Designing a nanobody against the FeoC domain-containing protein of a Thermoprotei archaeon

This site asks a binder to do two things at once. Greasy side chains on the target's helices need to be covered by well-fitted hydrophobic groups, yet they lie among lysines, an arginine and a glutamate, where a misplaced charge or an unmet polar group could be costly. The target is an HTH-type transcriptional regulator FeoC domain-containing protein, and the binder is a nanobody of 117 residues. The structures and binding effects described here were all computed; none was measured. Each variant was compared with the parent sequence, the best design so far, and replaced it only when predicted to bind better.

Target sequence: MVFNKILAILRMLNEEKTVDTYVISRKLRIPIEEVESLLGLLLSHGYIEQKEVAVSCHECPLRHSCPVAGRDTMRVYTITSKGKNLLEKRLRS

Starting nanobody sequence: QVQLVESGGGLVQPGGSLRLSCAASRSITNHNIVGWYRQAPGKERESVASHVVGFPPEYADSVKGRFTISRDNAKNTVYLQMNSLKPEDTAVYYCTTFNLALGEGSWGQGTQVTVSS

Predicted complex (target, then binder):
Amino acid sequence: MVFNKILAILRMLNEEKTVDTYVISRKLRIPIEEVESLLGLLLSHGYIEQKEVAVSCHECPLRHSCPVAGRDTMRVYTITSKGKNLLEKRLRS
Amino acid sequence: QVQLVESGGGLVQPGGSLRLSCAASRSITNHNIVGWYRQAPGKERESVASHVVGFPPEYADSVKGRFTISRDNAKNTVYLQMNSLKPEDTAVYYCTTFNLALGEGSWGQGTQVTVSS
Repeated sequence: MVFNKILAILRMLNEEKTVDTYVISRKLRIPIEEVESLLGLLLSHGYIEQKEVAVSCHECPLRHSCPVAGRDTMRVYTITSKGKNLLEKRLRS
Repeated sequence: QVQLVESGGGLVQPGGSLRLSCAASRSITNHNIVGWYRQAPGKERESVASHVVGFPPEYADSVKGRFTISRDNAKNTVYLQMNSLKPEDTAVYYCTTFNLALGEGSWGQGTQVTVSS
């Protein structure tokens, strides 16, 4: 159910601090387009924040196979205090 | 705080139909998520139907094609149309709503549905 997917994303962000959409899609086995829609919903209501972080392929041990090679930044998401409060309330479904 | 009251449960024969209603004490227009859960004796509560605005409605595999969730914002009511009822549908049914903007949700006390000959 969609609400369970919302909670799973928030739980993942709470445990792993920052992740991108590809990691979320892979680990939770949710199609990438649905992850983007869910993140948009969470972002618009203040449960998560989006930021761009610098990518340094020069310093990366995997620079020859870096999945973000040729990009200056990558988009990542972090949970907000509102998102943590939702997890702590633990909606009883 | 929104209070939710379920109604429309009862005793029905296999193959019968019921429509559950979930009346809200105030407007639910801004509640992004509505849903129905059920709990049978000795079992864990399970999600039956849910709808998040902007997404298709979702149903448990056991009720797909038989149950339909809907809402009427003008009446502040959420519905569950249950068709082709089976004995395994016997449970207490709970309605829930959630307002993502406020981070607040509610659910009701439940209504008993019994499917038996």

Both chains are numbered sequentially. In the starting model, the nanobody's CDR2 lay against the target's N-terminus and the helix bearing Ser37 and Leu38. Its Val52 and Phe55 supplied hydrophobic contacts, while Glu58 paired with the target's Lys5 but also sat near Glu34, a like charge. CDR3 reached the other side of the site, with Phe98 against Leu86 and Leu100 among Leu41, His45 and Tyr47.

The first variant carried tyrosine in place of Ile33 in CDR1, where the isoleucine had packed against the target's Phe3. This mutation was predicted to weaken binding to the target by a large margin, so isoleucine stayed. The tyrosine could not be placed reliably in the model. Its greater bulk and added hydroxyl probably suited this hydrophobic contact poorly.

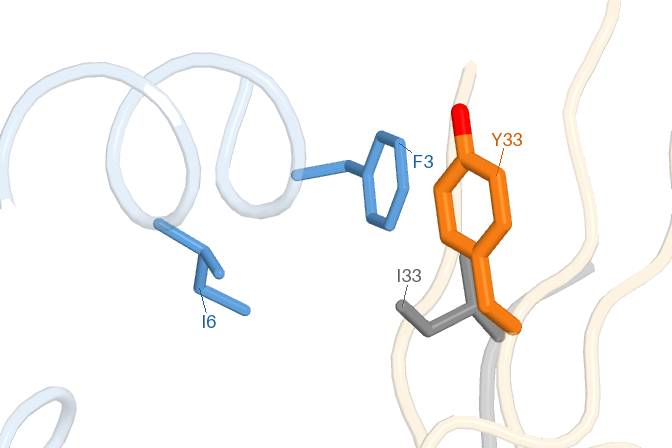
Close-up of tyrosine in place of Ile33 near the target's Phe3 and Ile6, with the old side chain gray, the new one orange and the target's residues blue. Only one of the repeated predictions is pictured each time, with dashes for its possible hydrogen bonds; only those that persist from model to model count as bonds in the text.

Next came proline in place of Gly103, in CDR3. The glycine had used its backbone to hydrogen-bond with the target's Lys89. Placed in the parent sequence, proline was predicted to shift binding unfavorably, and it was not kept. No trustworthy position emerged for it, but proline's stiffer backbone may have been unable to follow the path that glycine took.

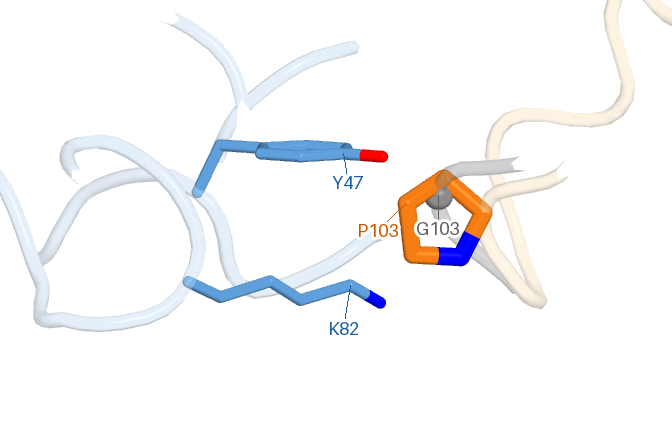
Close-up of proline in place of Gly103, with the target's Tyr47 and Lys82.

The next variant paired valine in place of Phe55 with leucine in place of Phe98. Phe55, in CDR2, had covered the target's Val2, Ser37 and Leu38; Phe98, in CDR3, had rested on Leu86. With both mutations, this binder was predicted to grip the target much worse, and the parent sequence stood. Neither new side chain was modelled with confidence. The likely cost was lost aromatic surface, though the pair does not show which position mattered more.

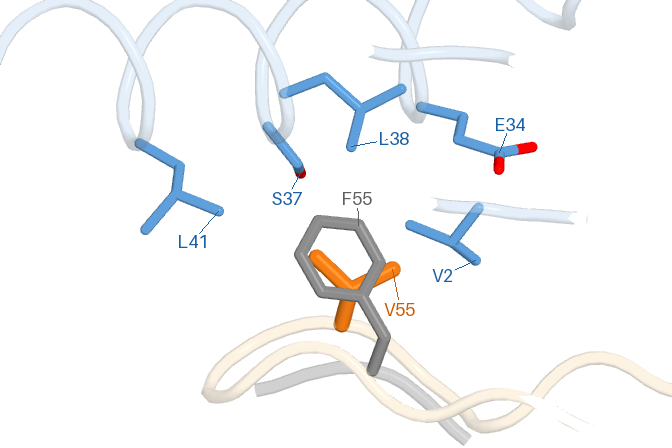
Close-up of valine in place of Phe55, with the target's Val2, Glu34, Ser37, Leu38 and Leu41.

Methionine in place of Phe98 was then assessed alone, against the same phenylalanine contact with Leu86. The binder was predicted to perform about like the parent sequence, which was retained. Methionine kept the contact with Leu86 and added one with the target's Phe3. Its long, flexible, hydrophobic side chain plausibly made up for the missing ring.

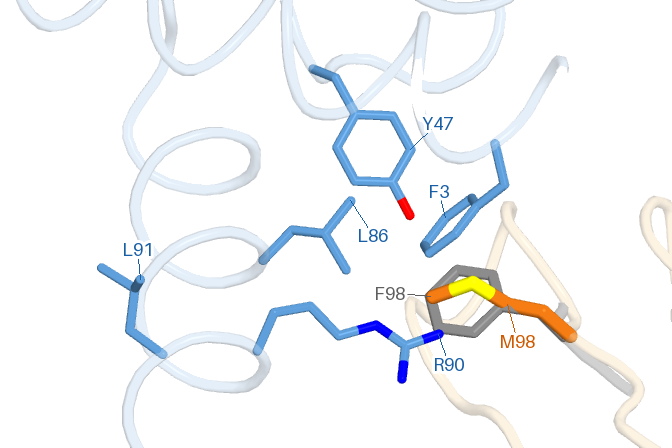
Close-up of methionine in place of Phe98, with the target's Phe3, Tyr47, Leu86, Arg90 and Leu91.

Another double variant put tyrosine in place of Glu58 and phenylalanine in place of Tyr59, both in CDR2. Glu58 had packed on the target's Met1, hydrogen-bonded through its side chain to the backbone of Val2, and formed a salt bridge with Lys5, despite the nearby Glu34. Tyr59 had only grazed Met1. In silico, the variant's affinity declined relative to the parent sequence, and both mutations were dropped. The new contacts could not be resolved. Loss of the negative charge facing Lys5 is a reasonable suspect, but the two changes were not separated.

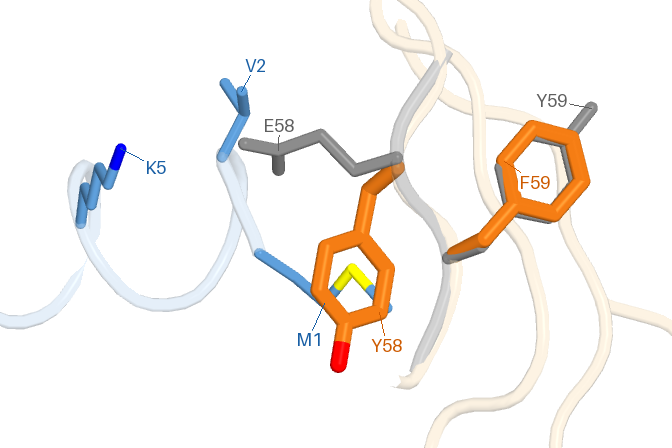
Close-up of tyrosine in place of Glu58 and phenylalanine in place of Tyr59, laid onto the earlier design's pose, with the target's Met1, Val2 and Lys5.

In CDR1, glycine in place of Asn32 removed a side chain that had made only slight contact with the target's His45. The mutation was predicted to leave binding essentially unchanged, so the parent sequence stayed. Glycine made no lasting contact, and Glu58 no longer paired with Lys5 or sat close to Glu34 in this model. The small role of Asn32 fits the flat result; losing an attraction and a repulsion together may also have balanced out.

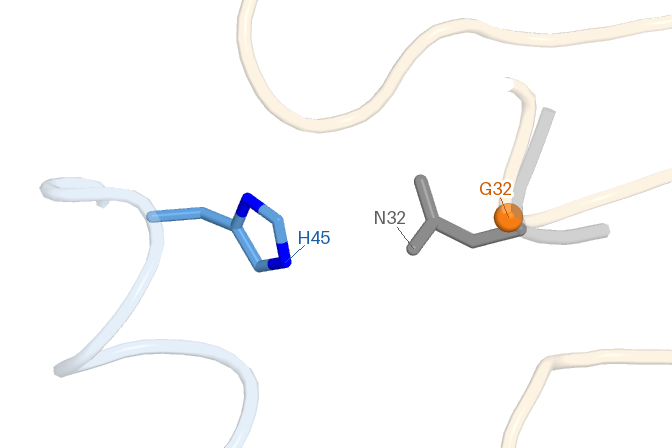
Close-up of glycine in place of Asn32, with the target's His45.

The following variant combined aspartate in place of Tyr59 with asparagine in place of Ala101. Tyr59 had merely brushed the target's Met1, while Ala101, in CDR3, had hydrogen-bonded to Lys82 through its backbone. Placed together in the parent sequence, these mutations were predicted to shift binding favorably, and both were carried forward. Asp59 still only brushed Met1. Asn101 kept the backbone bond to Lys82 and gained a side-chain hydrogen bond with His45, a contact alanine could not make. That may have helped, although Glu58 again lost its pairing with Lys5 and its closeness to Glu34, and the gain cannot be assigned to either mutation.

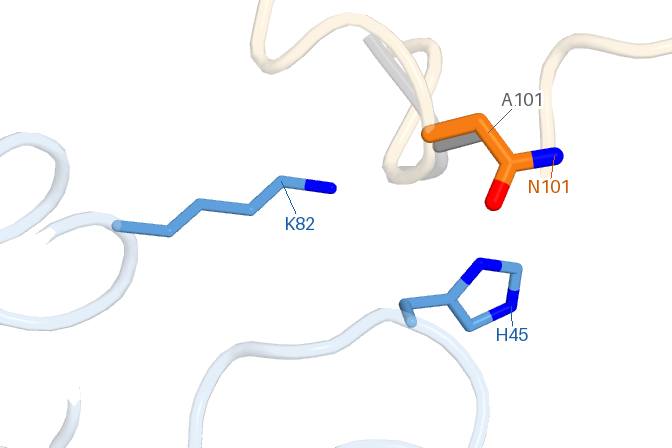
Close-up of asparagine in place of Ala101, with the target's His45 and Lys82.

Tyrosine in place of Val52 tested the centre of CDR2, where valine had packed on the target's Val2. With tyrosine, this binder was predicted to grip the target far worse, and valine remained. The model gave no dependable view of the new side chain. A large ring with a polar hydroxyl was probably a poor match for a spot that had held a small aliphatic group.

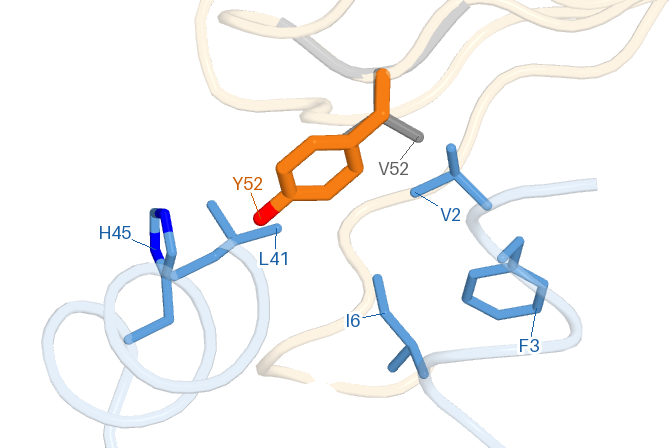
Close-up of tyrosine in place of Val52, laid onto the earlier design's pose, with the target's Val2, Phe3, Ile6, Leu41 and His45.

Histidine in place of Val52 was next joined with phenylalanine in place of Asn101. The valine had still been covering the target's Val2, and Asn101 had been bonding to His45 through its side chain and to Lys82 through its backbone. The binder was predicted to underperform the parent sequence severely, and neither mutation was kept. Neither residue could be positioned with confidence. Histidine is more polar than valine, and phenylalanine cannot replace asparagine's side-chain hydrogen bond; either change, or both, could account for the loss.

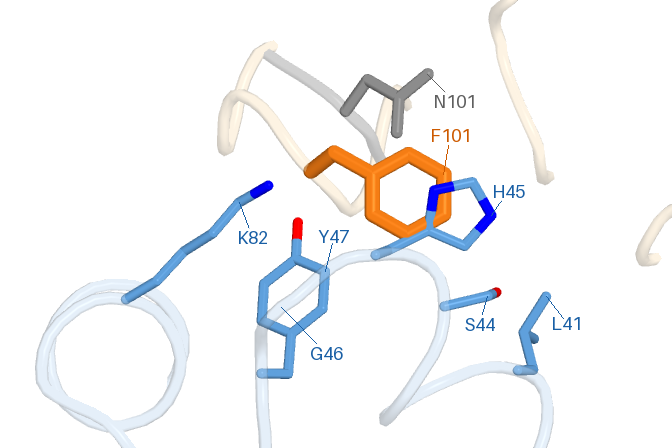
Close-up of phenylalanine in place of Asn101, laid onto the earlier design's pose, with the target's Leu41, Ser44, His45, Gly46, Tyr47 and Lys82.

Leucine in place of Phe55 was combined with isoleucine in place of Leu100. Phe55 had covered the target's Val2, Ser37 and Leu38. Leu100, in CDR3, had packed among Leu41, His45 and Tyr47, with backbone hydrogen bonds to Tyr47 and Lys82. In silico, the variant's affinity fell far below that of the parent sequence, which was retained. No reliable contacts could be read for either replacement. Isoleucine is as greasy as leucine but differently branched, so shape may have mattered at position 100, though the change at Phe55 clouds the inference.

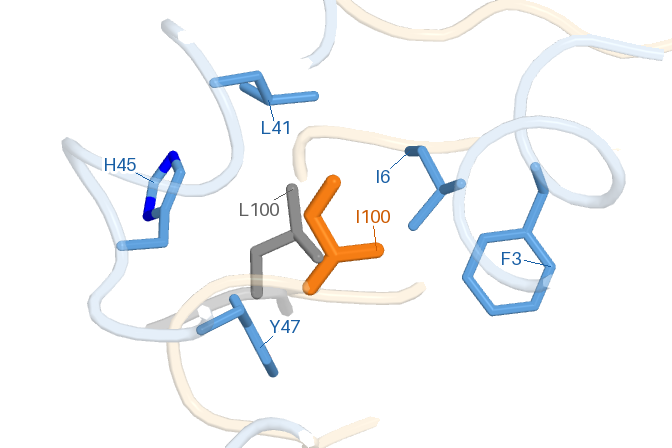
Close-up of isoleucine in place of Leu100, laid onto the earlier design's pose, with the target's Phe3, Ile6, Leu41, His45 and Tyr47.

Histidine in place of Asn32 returned to the CDR1 position that had lightly touched the target's His45. The mutation was predicted to leave binding about where it was, and asparagine stayed. The new ring did pack on His45, a fuller contact than before. Why this brought no predicted gain is not clear from the contacts.

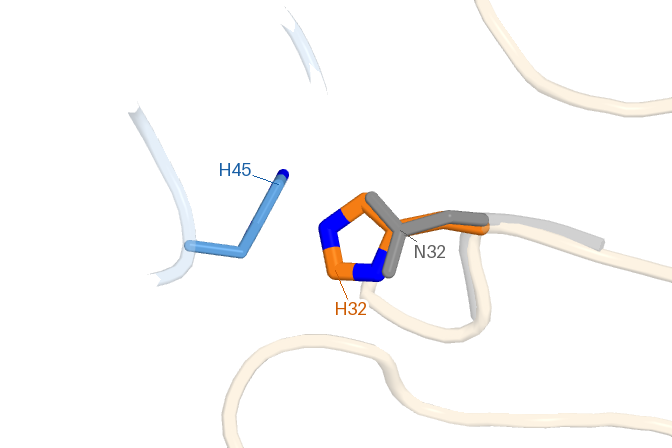
Close-up of histidine in place of Asn32, with the target's His45.

Leucine in place of Val52 offered a longer aliphatic side chain at the CDR2 position resting on the target's Val2. Placed in the parent sequence, leucine was predicted to shift binding favorably, and it was adopted. It held the contact with Val2 and reached Leu41 as well. Elsewhere, Phe98 added a contact with Phe3, and Glu58 regained its salt bridge with Lys5 along with its proximity to Glu34, while Phe55 let go of Val2. The extra hydrophobic reach is the simplest explanation.

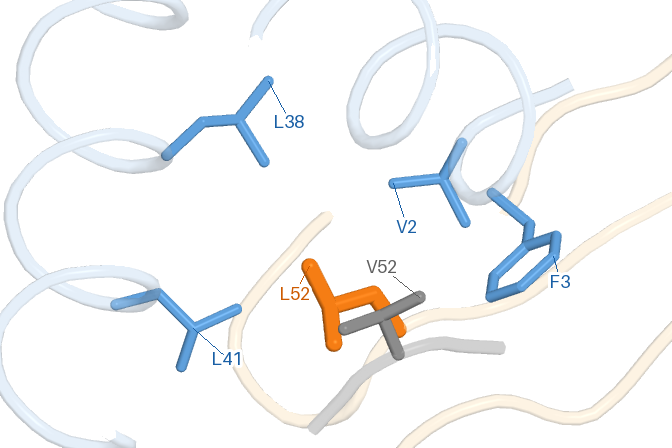
Close-up of leucine in place of Val52, with the target's Val2, Phe3, Leu38 and Leu41.

Glycine in place of Asn99, in CDR3, replaced a residue that had only skimmed the target's Tyr47. With glycine, this binder was predicted to grip the target far worse, and asparagine was kept. The whole pose moved. Gly99 skimmed His45 instead, and Asn32 and Ile33 picked up contacts with Leu41, the latter also with Val2. In exchange, Leu52 lost Leu41, Phe55 lost Leu38 and Phe98 lost Leu86. Glycine's added flexibility may have loosened the loop that Asn99 helped to shape.

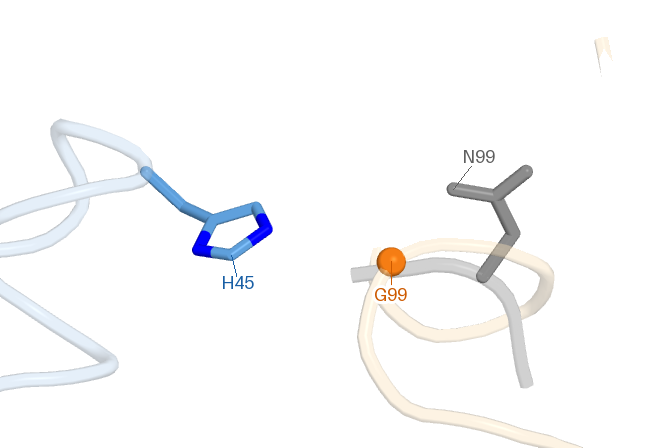
Close-up of glycine in place of Asn99, with the target's His45.

Tyrosine in place of Gly103 put a large side chain where the glycine's backbone had hydrogen-bonded with the target's Lys89. The binder was predicted to fall well short of the parent sequence, so glycine stayed. The tyrosine had no confident placement. Its size may have been too much for a position where glycine sat close to the target.

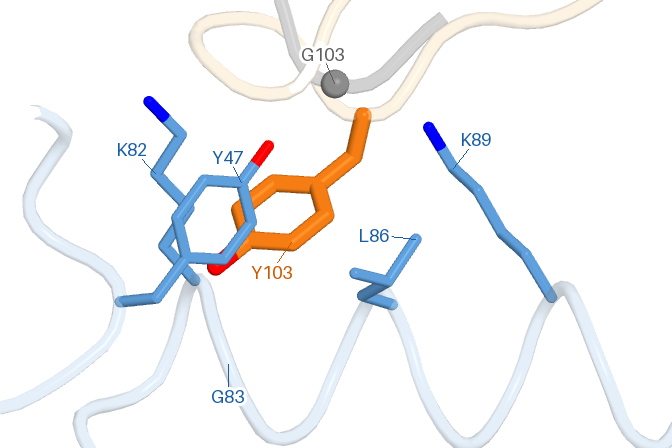
Close-up of tyrosine in place of Gly103, laid onto the earlier design's pose, with the target's Tyr47, Lys82, Gly83, Leu86 and Lys89.

Aspartate in place of Ser50 introduced a negative charge in CDR2. The serine had packed on the target's Met1 and hydrogen-bonded through its side chain to the backbone of Val2. In silico, the variant's affinity improved over the parent sequence, and aspartate was carried forward. Asp50 packed on both Met1 and Val2, and its side chain bonded to the backbones of Val2 and Phe3. The nanobody's Tyr37 also gained a hydrogen bond to Arg90, and Glu58 one to the backbone of Met1. The added polar contacts probably explain the gain.

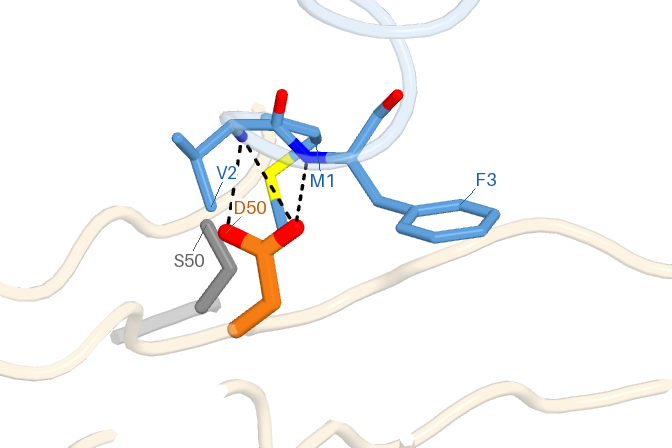
Close-up of aspartate in place of Ser50, with the target's Met1, Val2 and Phe3.

Tyrosine in place of Gly103 was assessed again in this new parent sequence, where the glycine only lightly touched the target's Tyr47, Lys82 and Lys89. The mutation was again predicted to weaken binding greatly, and it was rejected. This time the tyrosine was placed, packing on Tyr47, Lys82, Asn85, Leu86 and Lys89 and hydrogen-bonding to the backbones of Asn85 and Leu86. Tyr37 lost its bond to Arg90, but that alone hardly explains so large a drop alongside so many new contacts.

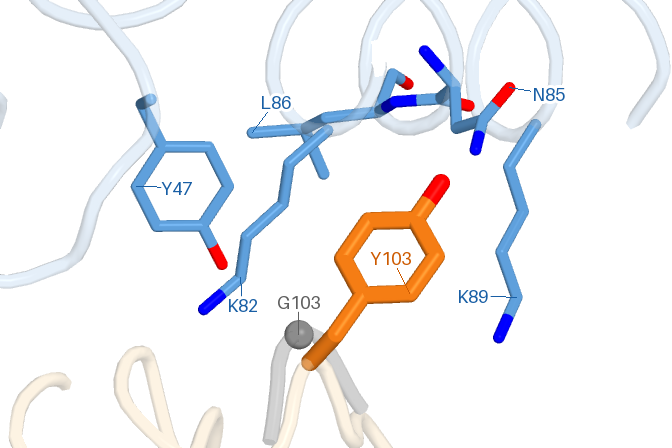
Close-up of tyrosine in place of Gly103, with the target's Tyr47, Lys82, Asn85, Leu86 and Lys89.

Phenylalanine in place of Asp50 removed the side chain that had packed on the target's Met1 and Val2 and bonded to the backbones of Val2 and Phe3. Placed in the parent sequence, it was predicted to shift binding strongly in the unfavorable direction, and aspartate remained. The ring's position was uncertain. Phenylalanine cannot form those side-chain hydrogen bonds, which is the likeliest reason for the loss.

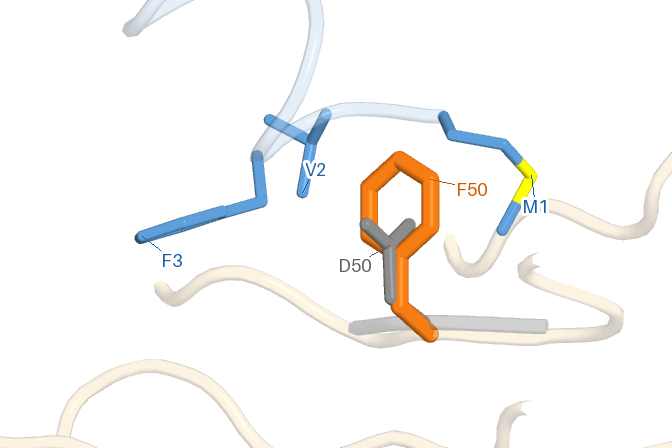
Close-up of phenylalanine in place of Asp50, laid onto the earlier design's pose, with the target's Met1, Val2 and Phe3.

Tyrosine in place of Leu100 changed the CDR3 residue lodged among the target's Leu41, His45 and Tyr47 and bonded through its backbone to Tyr47 and Lys82. With tyrosine, this binder was predicted to grip the target far worse, and leucine was kept. The model did not settle on a position for the new side chain. A bulkier, more polar group probably fitted badly where leucine had been well surrounded.

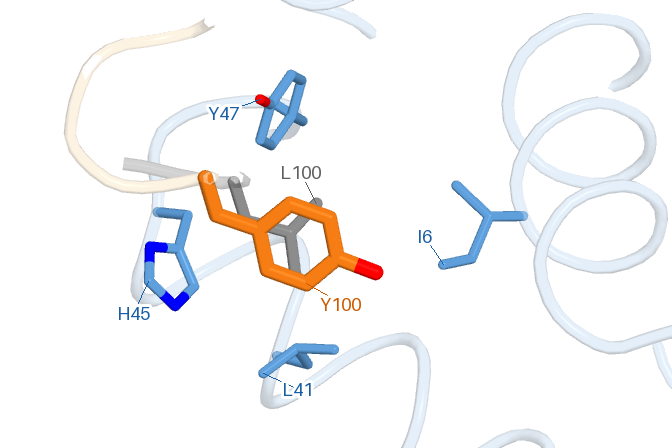
Close-up of tyrosine in place of Leu100, laid onto the earlier design's pose, with the target's Ile6, Leu41, His45 and Tyr47.

Arginine in place of Phe55 exchanged an aromatic ring, then packed on the target's Ser37 and Leu38, for a long positive side chain. The binder was predicted to perform much like the parent sequence, and phenylalanine stayed. Arginine packed on Glu34, formed a salt bridge with it and hydrogen-bonded to Ser37. The new charge pairing plausibly offset the lost hydrophobic contact.

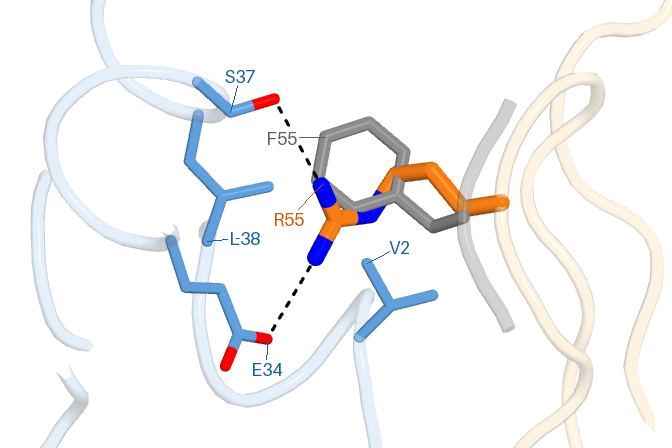
Close-up of arginine in place of Phe55, with the target's Val2, Glu34, Ser37 and Leu38.

The best design overall therefore carried aspartate in place of Ser50, leucine in place of Val52, aspartate in place of Tyr59 and asparagine in place of Ala101. It was predicted to bind far better than the starting nanobody, with a confidently modelled interface.

Final nanobody sequence: QVQLVESGGGLVQPGGSLRLSCAASRSITNHNIVGWYRQAPGKERESVADHLVGFPPEDADSVKGRFTISRDNAKNTVYLQMNSLKPEDTAVYYCTTFNLNLGEGSWGQGTQVTVSS

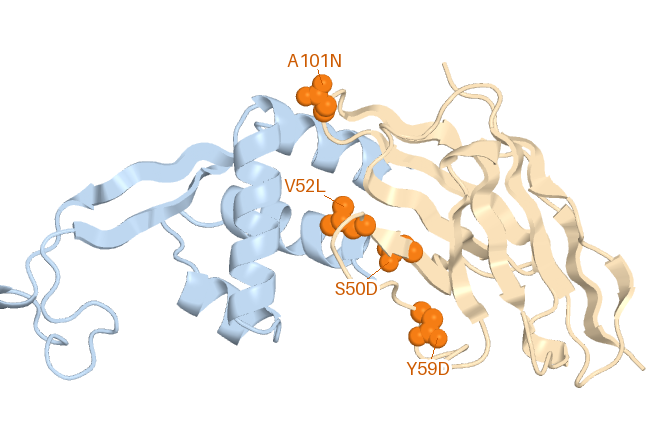
The whole final complex, with the target pale blue, the binder pale orange and the side chains that differ from the start shown as orange spheres.

For this target, the predictions favor a binder that joins a snug hydrophobic core to a few well-placed polar groups. At position 52, leucine reaching the target's Val2 and Leu41 was favored over valine; tyrosine did badly there, as did histidine in a paired variant. Position 100 calls for leucine among Leu41, His45 and Tyr47, since tyrosine was strongly disfavored and isoleucine failed only in combination. Isoleucine at 33 was preferred to tyrosine against Phe3. Position 98 accepted phenylalanine or methionine, while leucine there remains unresolved.

Polar groups mattered most at the target's N-terminus. Aspartate at 50, bonding to the backbones of Val2 and Phe3, was favored over serine and strongly over phenylalanine. Glutamate at 58 is worth keeping for Lys5, though its only replacement came with a second change. Position 55 can hold phenylalanine over Leu38 or arginine facing Glu34; the smaller aliphatic groups were tried only in losing pairs. Asparagine at 101 and aspartate at 59 arrived together, so their separate worth is unknown.

Glycine should stay at 103, where both proline and tyrosine were disfavored, and asparagine at 99, where glycine shifted the pose. Position 32 has room for other aims, since glycine and histidine changed little. What to avoid, on these predictions, is bulk at 103, tyrosine in the hydrophobic contacts at 33, 52 and 100, and the assumption that more contacts mean tighter binding.